# A nanobody against a HicB-like antitoxin domain

The target is the HicB-like antitoxin of toxin-antitoxin system domain-containing protein from Candidatus Nomurabacteria.

Target sequence: MSKKHSKINQIFTVVFRGEPEGGFTVYAPELPGCISYGKTLKKAQSMIREAIAGYLEVYESQGKKSISTPDSFISTIDISRKEYA

Starting nanobody, numbered sequentially along the chain: QVQLVESGGGSVQAGGSLRLSCAASGTTSSIKGYGWFRQAPGKEREGVAALFAPRGITYYADSVKGRFTVSLDNAKNTVYLQMNSLKPEDTALYYCAATNRGYLLFGPELFYDYWGQGTQVTVSA

Predicted complex (target, then binder):
Amino acid sequence: MSKKHSKINQIFTVVFRGEPEGGFTVYAPELPGCISYGKTLKKAQSMIREAIAGYLEVYESQGKKSISTPDSFISTIDISRKEYA
Amino acid sequence: QVQLVESGGGSVQAGGSLRLSCAASGTTSSIKGYGWFRQAPGKEREGVAALFAPRGITYYADSVKGRFTVSLDNAKNTVYLQMNSLKPEDTALYYCAATNRGYLLFGPELFYDYWGQGTQVTVSA
């Protein structure tokens, strides 16, 4: 249990990208530098879970109270060609 | 099973550039990530840059963003740290580190399994 108040678990956003060579790259945008890879979706999920747990363990061992990253969400933005071309 | 040897350190005046090299040998095909760390006199060792080898994804400490670039030459099993616009506060012993794990963490020394002996960078005002 890494949170003290009304929440017991920490929830992190993870993003999976299928690779042209096969497999999935997966990262946690709320945790800078937390990245993994797996040949299958299941392996990629297992690896990012392990990476997040490792990140939190090191973070707490350094005496830090909590990750300051706010709640995250995924959205889409429509960009017209006029904005960059 | 993995050995890392840094080179390219030296003395330079502020505003100058240096390129560090880290040659990896041994079971290098198993390396999934690289990190550059530095330790200034009287300070804790800190992460500078990291590279996730499977995808070439890079991360940098805020203090070096825009000035330092990490890259990998797979054919030579060599990771580089290009350091531009150097400042006196960049003076430190620079270490190359590597991990075989299928994921990368930026910053924590305990994550990295293999370490070089370091190369000195000195930046004079």

All structures here are models, and the effects on binding are estimates that no experiment has tested.

## CDR3 beside the target's strand

We begin with alanine in place of the binder's Gly102, and predicted binding holds. Glycine makes a backbone hydrogen bond to the target's Tyr37, whereas alanine only grazes the target's Ser36 and Met47. The starting design remains the current lead.

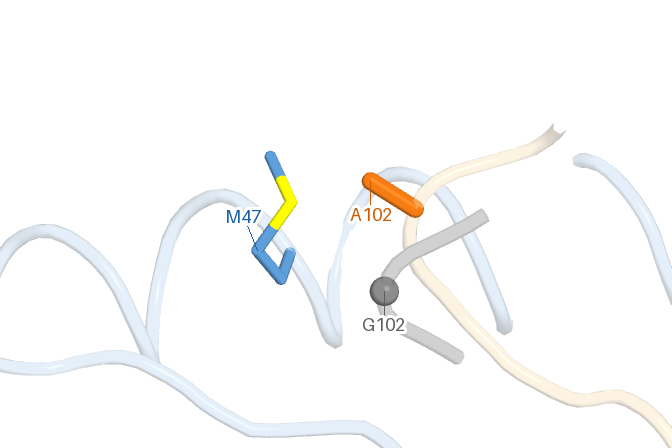
Alanine in place of Gly102 near Met47, with the old side chain gray, the new one orange and target residues blue. These views use one predicted model apiece and draw its polar contacts as dashes; some don't hold up in repeat predictions, and the text doesn't count them.

Think of asparagine in place of Gly102 as neutral for predicted binding. The model cannot place this polar residue reliably, so the fate of the bond to the target's Tyr37 is unclear. Glycine stays.

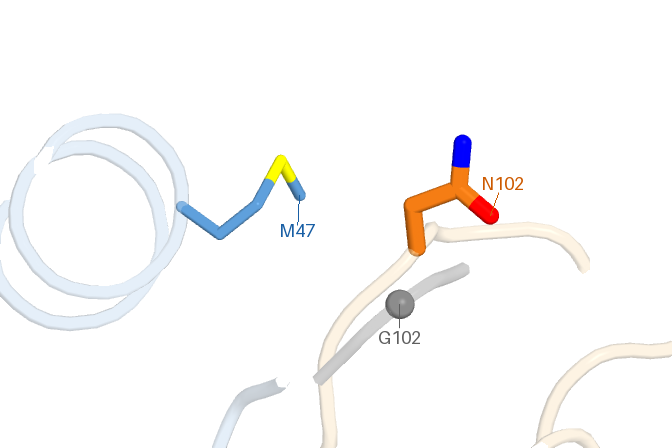
Asparagine in place of Gly102, with the target's Met47.

Valine in place of Gly102 leaves the nanobody an about equally good binder in the model. Its position is also uncertain, and a branched, nonpolar side chain offers no evident reason to replace glycine.

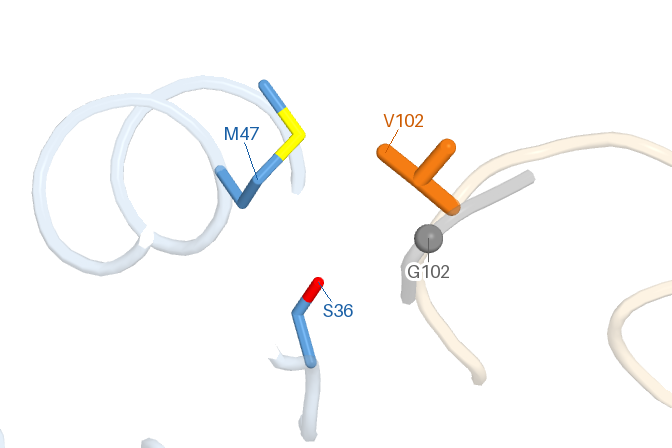
Valine in place of Gly102, with the target's Ser36 and Met47.

## The helix face and the strand surface

Lysine in place of Leu110, further along CDR3, helps predicted binding greatly. Leucine has no steady partner, while lysine forms a salt bridge with Glu57 on the target's helix. The binder's Phe111 also settles against the target's Gly54 and Val58, although the binder's Arg55 loses its bridge to the target's Glu21. The new charge pair plausibly anchors this end of the loop, and the variant becomes the current lead.

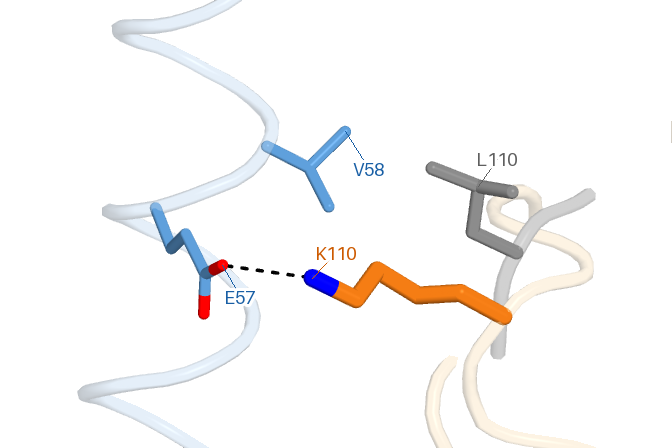
Lysine in place of Leu110, with the target's Glu57 and Val58.

With tyrosine in place of Arg55, in CDR2, predicted binding worsens sharply. Arginine lies across the target's Arg17, Glu19 and Thr25, pairing with the glutamate despite the like charge of Arg17. Tyrosine finds no well-defined position, and perhaps a rigid ring fits this charged patch poorly. Arginine is retained.

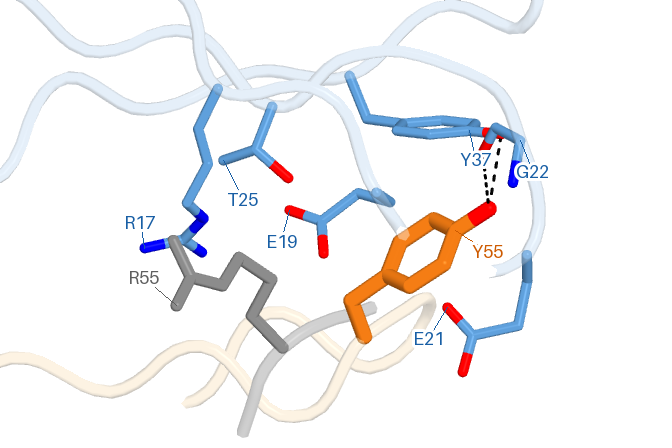
Tyrosine in place of Arg55, with the target's Arg17, Glu19, Glu21 and Thr25.

Think of isoleucine in place of CDR3's Leu104 as a large predicted downgrade. Both residues touch the target's Ile35 and hydrogen-bond to it through the backbone, but the binder's Tyr59 now leaves Ile35 and meets the target's Pro32. Branching nearer the backbone may disturb the packing around Ile35, so leucine stays.

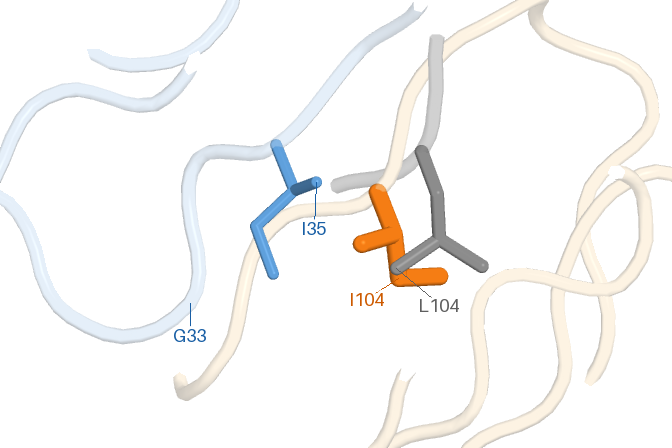
Isoleucine in place of Leu104, with the target's Gly33 and Ile35.

Tyrosine in place of CDR3's Phe106 leaves a weaker binder by prediction. Either ring rests against the target's Gly33, with the same backbone hydrogen bond. The contacts do not explain the cost of the added hydroxyl, and the mutation is dropped.

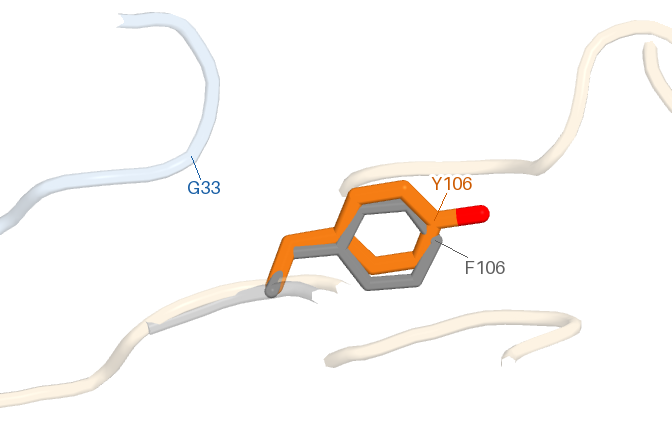
Tyrosine in place of Phe106, with the target's Gly33.

Lysine in place of CDR3's Pro108 helps modeled binding. Proline touches only Val58 on the target's helix, whereas lysine reaches Tyr55 as well. No salt bridge appears, so the benefit may come from its long hydrocarbon stem covering more nonpolar surface. The current lead now carries Lys108 and Lys110.

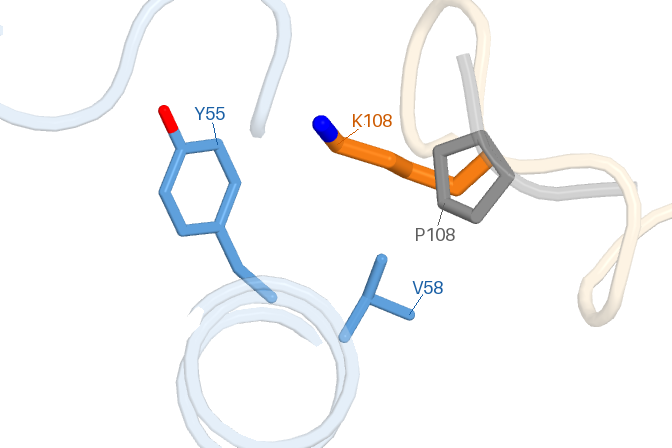
Lysine in place of Pro108, with the target's Tyr55 and Val58.

For histidine in place of Phe111, the prediction is that binding worsens greatly. Phenylalanine covers the target's Gly54 and Val58, while histidine keeps no steady contact. A glycine leaves a shallow spot on a helix, which probably suits a broad hydrophobic ring better than a smaller, polar one. Phenylalanine remains.

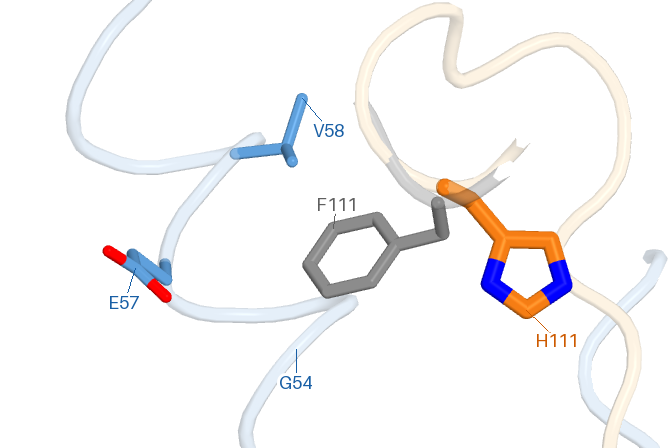
Histidine in place of Phe111, with the target's Gly54, Glu57 and Val58.

## CDR3 between strand and helix

Think of lysine in place of Gly102 as a major downgrade to predicted binding. The backbone bond to the target's Tyr37 survives, and the side chain reaches the target's Met47. In CDR2, however, Pro54 loses the target's Tyr37 and Tyr59 loses Ile35. Since uncharged replacements are tolerated, the positive charge may be responsible. The current lead is unchanged.

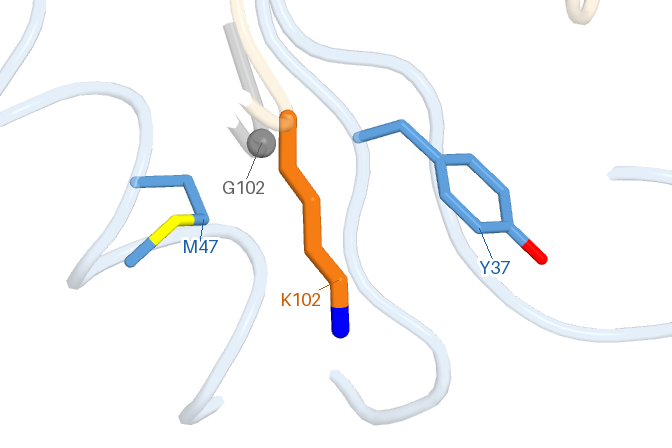
Lysine in place of Gly102, with the target's Tyr37 and Met47.

Tryptophan in place of Leu105 leaves a much weaker binder in the model. Leucine nestles among the target's Cys34, Ala51, Gly54 and Tyr55, where strand meets helix. Tryptophan cannot be placed with confidence, which suggests that its double ring is too large. It is set aside.

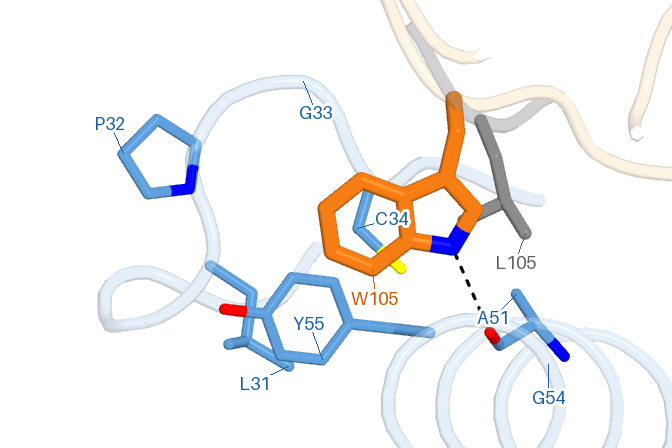
Tryptophan in place of Leu105, with the target's Cys34, Ala51, Gly54 and Tyr55.

Leucine in place of Gly102 is neutral for predicted binding. Like lysine, it keeps the bond to the target's Tyr37 and touches Met47, though the binder's Leu104 loses its packing against the target's Ile35. Bulk alone therefore seems an unlikely explanation for the lysine result. Glycine stays.

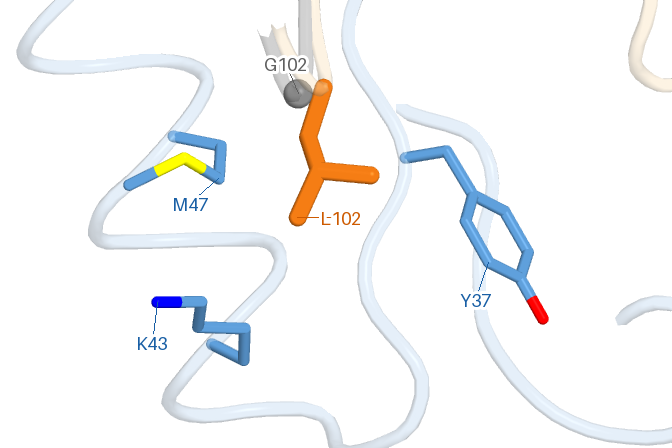
Leucine in place of Gly102, with the target's Tyr37, Lys43 and Met47.

With phenylalanine in place of Leu105, predicted binding worsens steeply. The ring keeps the target's Cys34, Ala51 and Tyr55 and trades Gly54 for Leu31. Elsewhere the binder's Arg55 gains the target's Tyr37, and Phe111 gains Tyr55, but Leu104 stops packing against the target's Ile35 and Lys108 leaves the helix. The ring seems to fit only by displacing its neighbors, and is not kept.

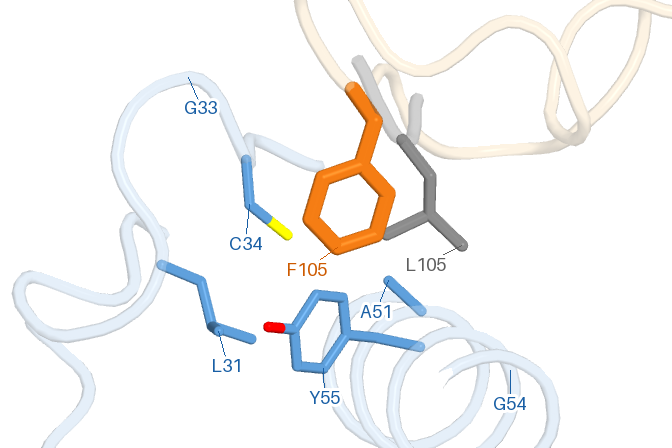
Phenylalanine in place of Leu105, with the target's Leu31, Cys34, Ala51 and Tyr55.

Think of tyrosine in place of Leu105 as a large downgrade to computed binding. Leucine's snug packing gives way to an uncertain placement. All the aromatic replacements fare badly, suggesting that the pocket prefers a compact aliphatic side chain. The current lead keeps leucine.

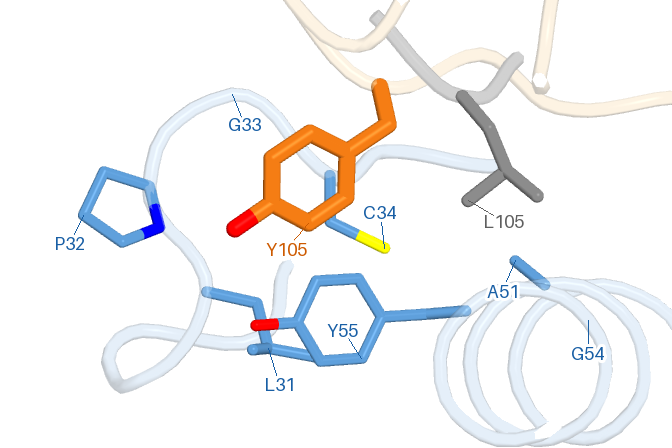
Tyrosine in place of Leu105, with the target's Cys34, Ala51, Gly54 and Tyr55.

## CDR2 over the strands

Isoleucine in place of Phe52 leaves a far weaker predicted binder. Phenylalanine spans the target's Ile35, Ser36 and Tyr37, while isoleucine reaches only Ser36. The binder's Arg55 meets the target's Tyr37, and Ile57 shifts there from Ile35, but Pro54 and Gly102 lose their hold on Tyr37. The ring apparently organizes this whole patch, and it stays.

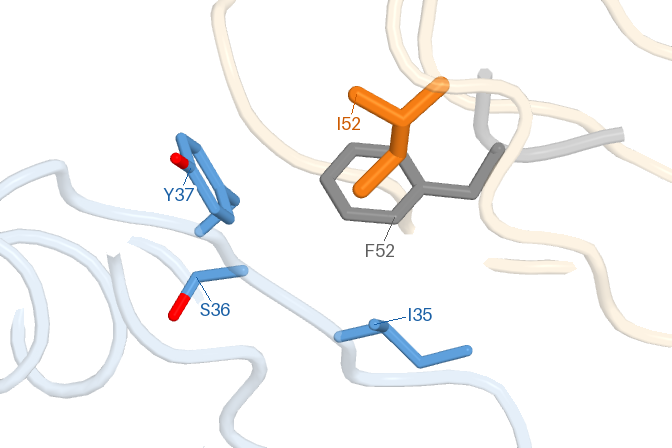
Isoleucine in place of Phe52, with the target's Ile35, Ser36 and Tyr37.

Methionine in place of Phe52 hurts predicted binding badly. It reaches the same target residues as phenylalanine, yet the binder's Pro54 again loses the target's Tyr37. Reach is evidently not enough, and a flat, rigid surface probably matters. This mutation is also dropped.

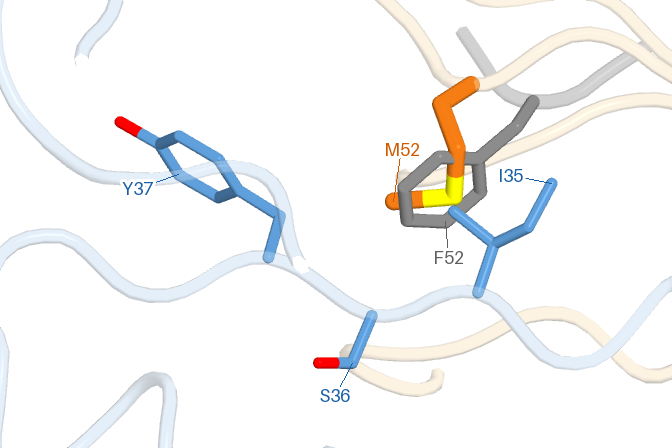
Methionine in place of Phe52, with the target's Ile35, Ser36 and Tyr37.

With glycine in place of Arg55, predicted binding improves. The salt bridge to the target's Glu19 goes, as does the like charge beside Arg17, and glycine merely brushes the target's Arg17, Glu19, Glu21 and Thr25. Tyrosine removes the charge too and fares badly, so glycine's small size or backbone freedom probably contributes. This variant becomes the current lead.

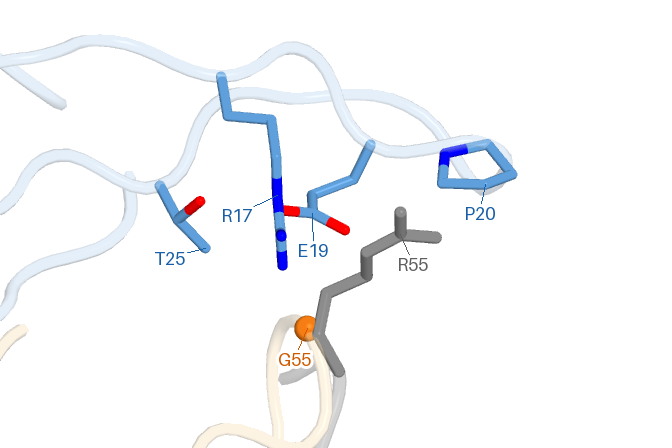
Glycine in place of Arg55, with the target's Arg17, Glu19 and Thr25.

## CDR3 against the middle of the helix

Think of histidine in place of Tyr103 as a large predicted downgrade. Tyrosine lies against the target's Ser36, Glu50 and Ala51, whereas histidine no longer reaches Glu50. The smaller, more polar ring probably covers this surface less well, and tyrosine is retained.

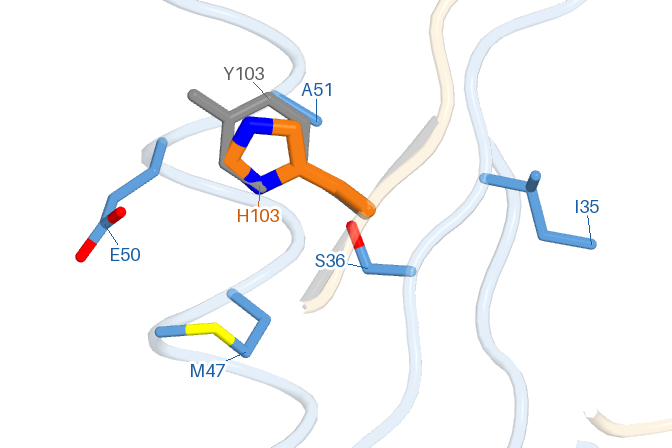
Histidine in place of Tyr103, with the target's Ser36, Glu50 and Ala51.

Phenylalanine in place of Tyr103 leaves an about equally good binder by prediction. It preserves the contacts with the target's Ser36, Glu50 and Ala51, suggesting that the six-membered ring matters and the hydroxyl is dispensable. The current lead keeps tyrosine.

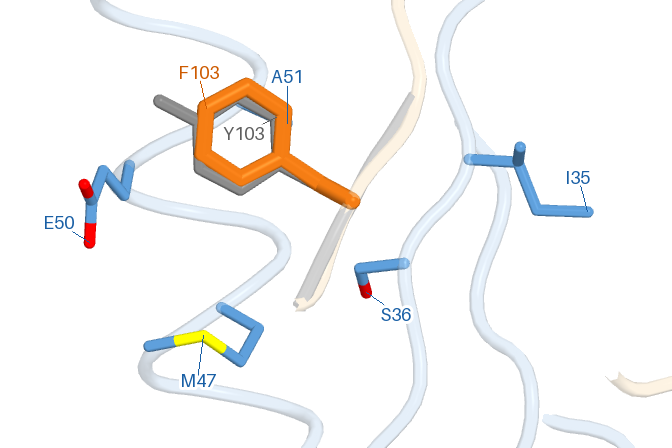
Phenylalanine in place of Tyr103, with the target's Ser36, Glu50 and Ala51.

## What the target wants

The best design has lysine in place of Leu110, lysine in place of Pro108 and glycine in place of Arg55. Its interface is confidently modeled, and it is predicted to bind far better than the starting nanobody.

Final sequence: QVQLVESGGGSVQAGGSLRLSCAASGTTSSIKGYGWFRQAPGKEREGVAALFAPGGITYYADSVKGRFTVSLDNAKNTVYLQMNSLKPEDTALYYCAATNRGYLLFGKEKFYDYWGQGTQVTVSA

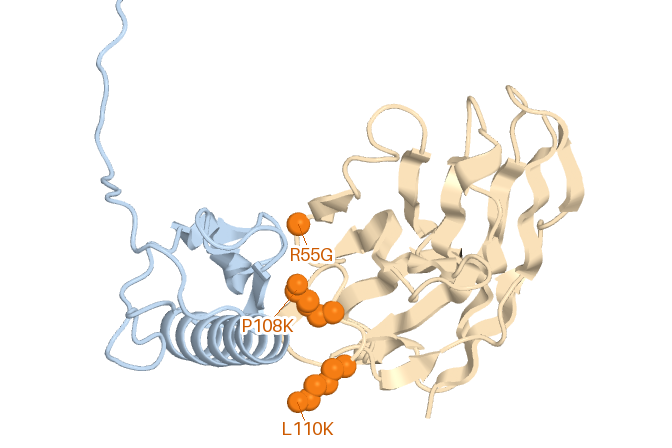
The final complex, with the target pale blue, the binder pale orange and side chains that differ from the start as orange spheres.

Along the target's strand, the predictions favor backbone hydrogen bonds from the binder's Gly102, Leu104 and Phe106 to the target's Tyr37, Ile35 and Gly33, respectively. CDR2 covers the same stretch with Phe52, supported by Pro54, Ile57 and Tyr59. Binder position 55 does best with glycine, and position 102 accepts the uncharged residues tried.

On the helix, the models favor tyrosine or phenylalanine at binder position 103 and leucine at 105, in the pocket between the target's Cys34 and Tyr55. They also favor the binder's Phe111 over the target's Gly54 and Val58, Lys108 along Tyr55 and Val58, and Lys110 paired with Glu57.

The predictions argue against aromatic rings at binder position 105, histidine at 103 or 111, isoleucine or methionine at 52, tyrosine at 55 and lysine at 102. Even isoleucine at 104 and tyrosine at 106 carry a predicted cost, so keeping a residue's contacts is no guarantee of keeping its fit.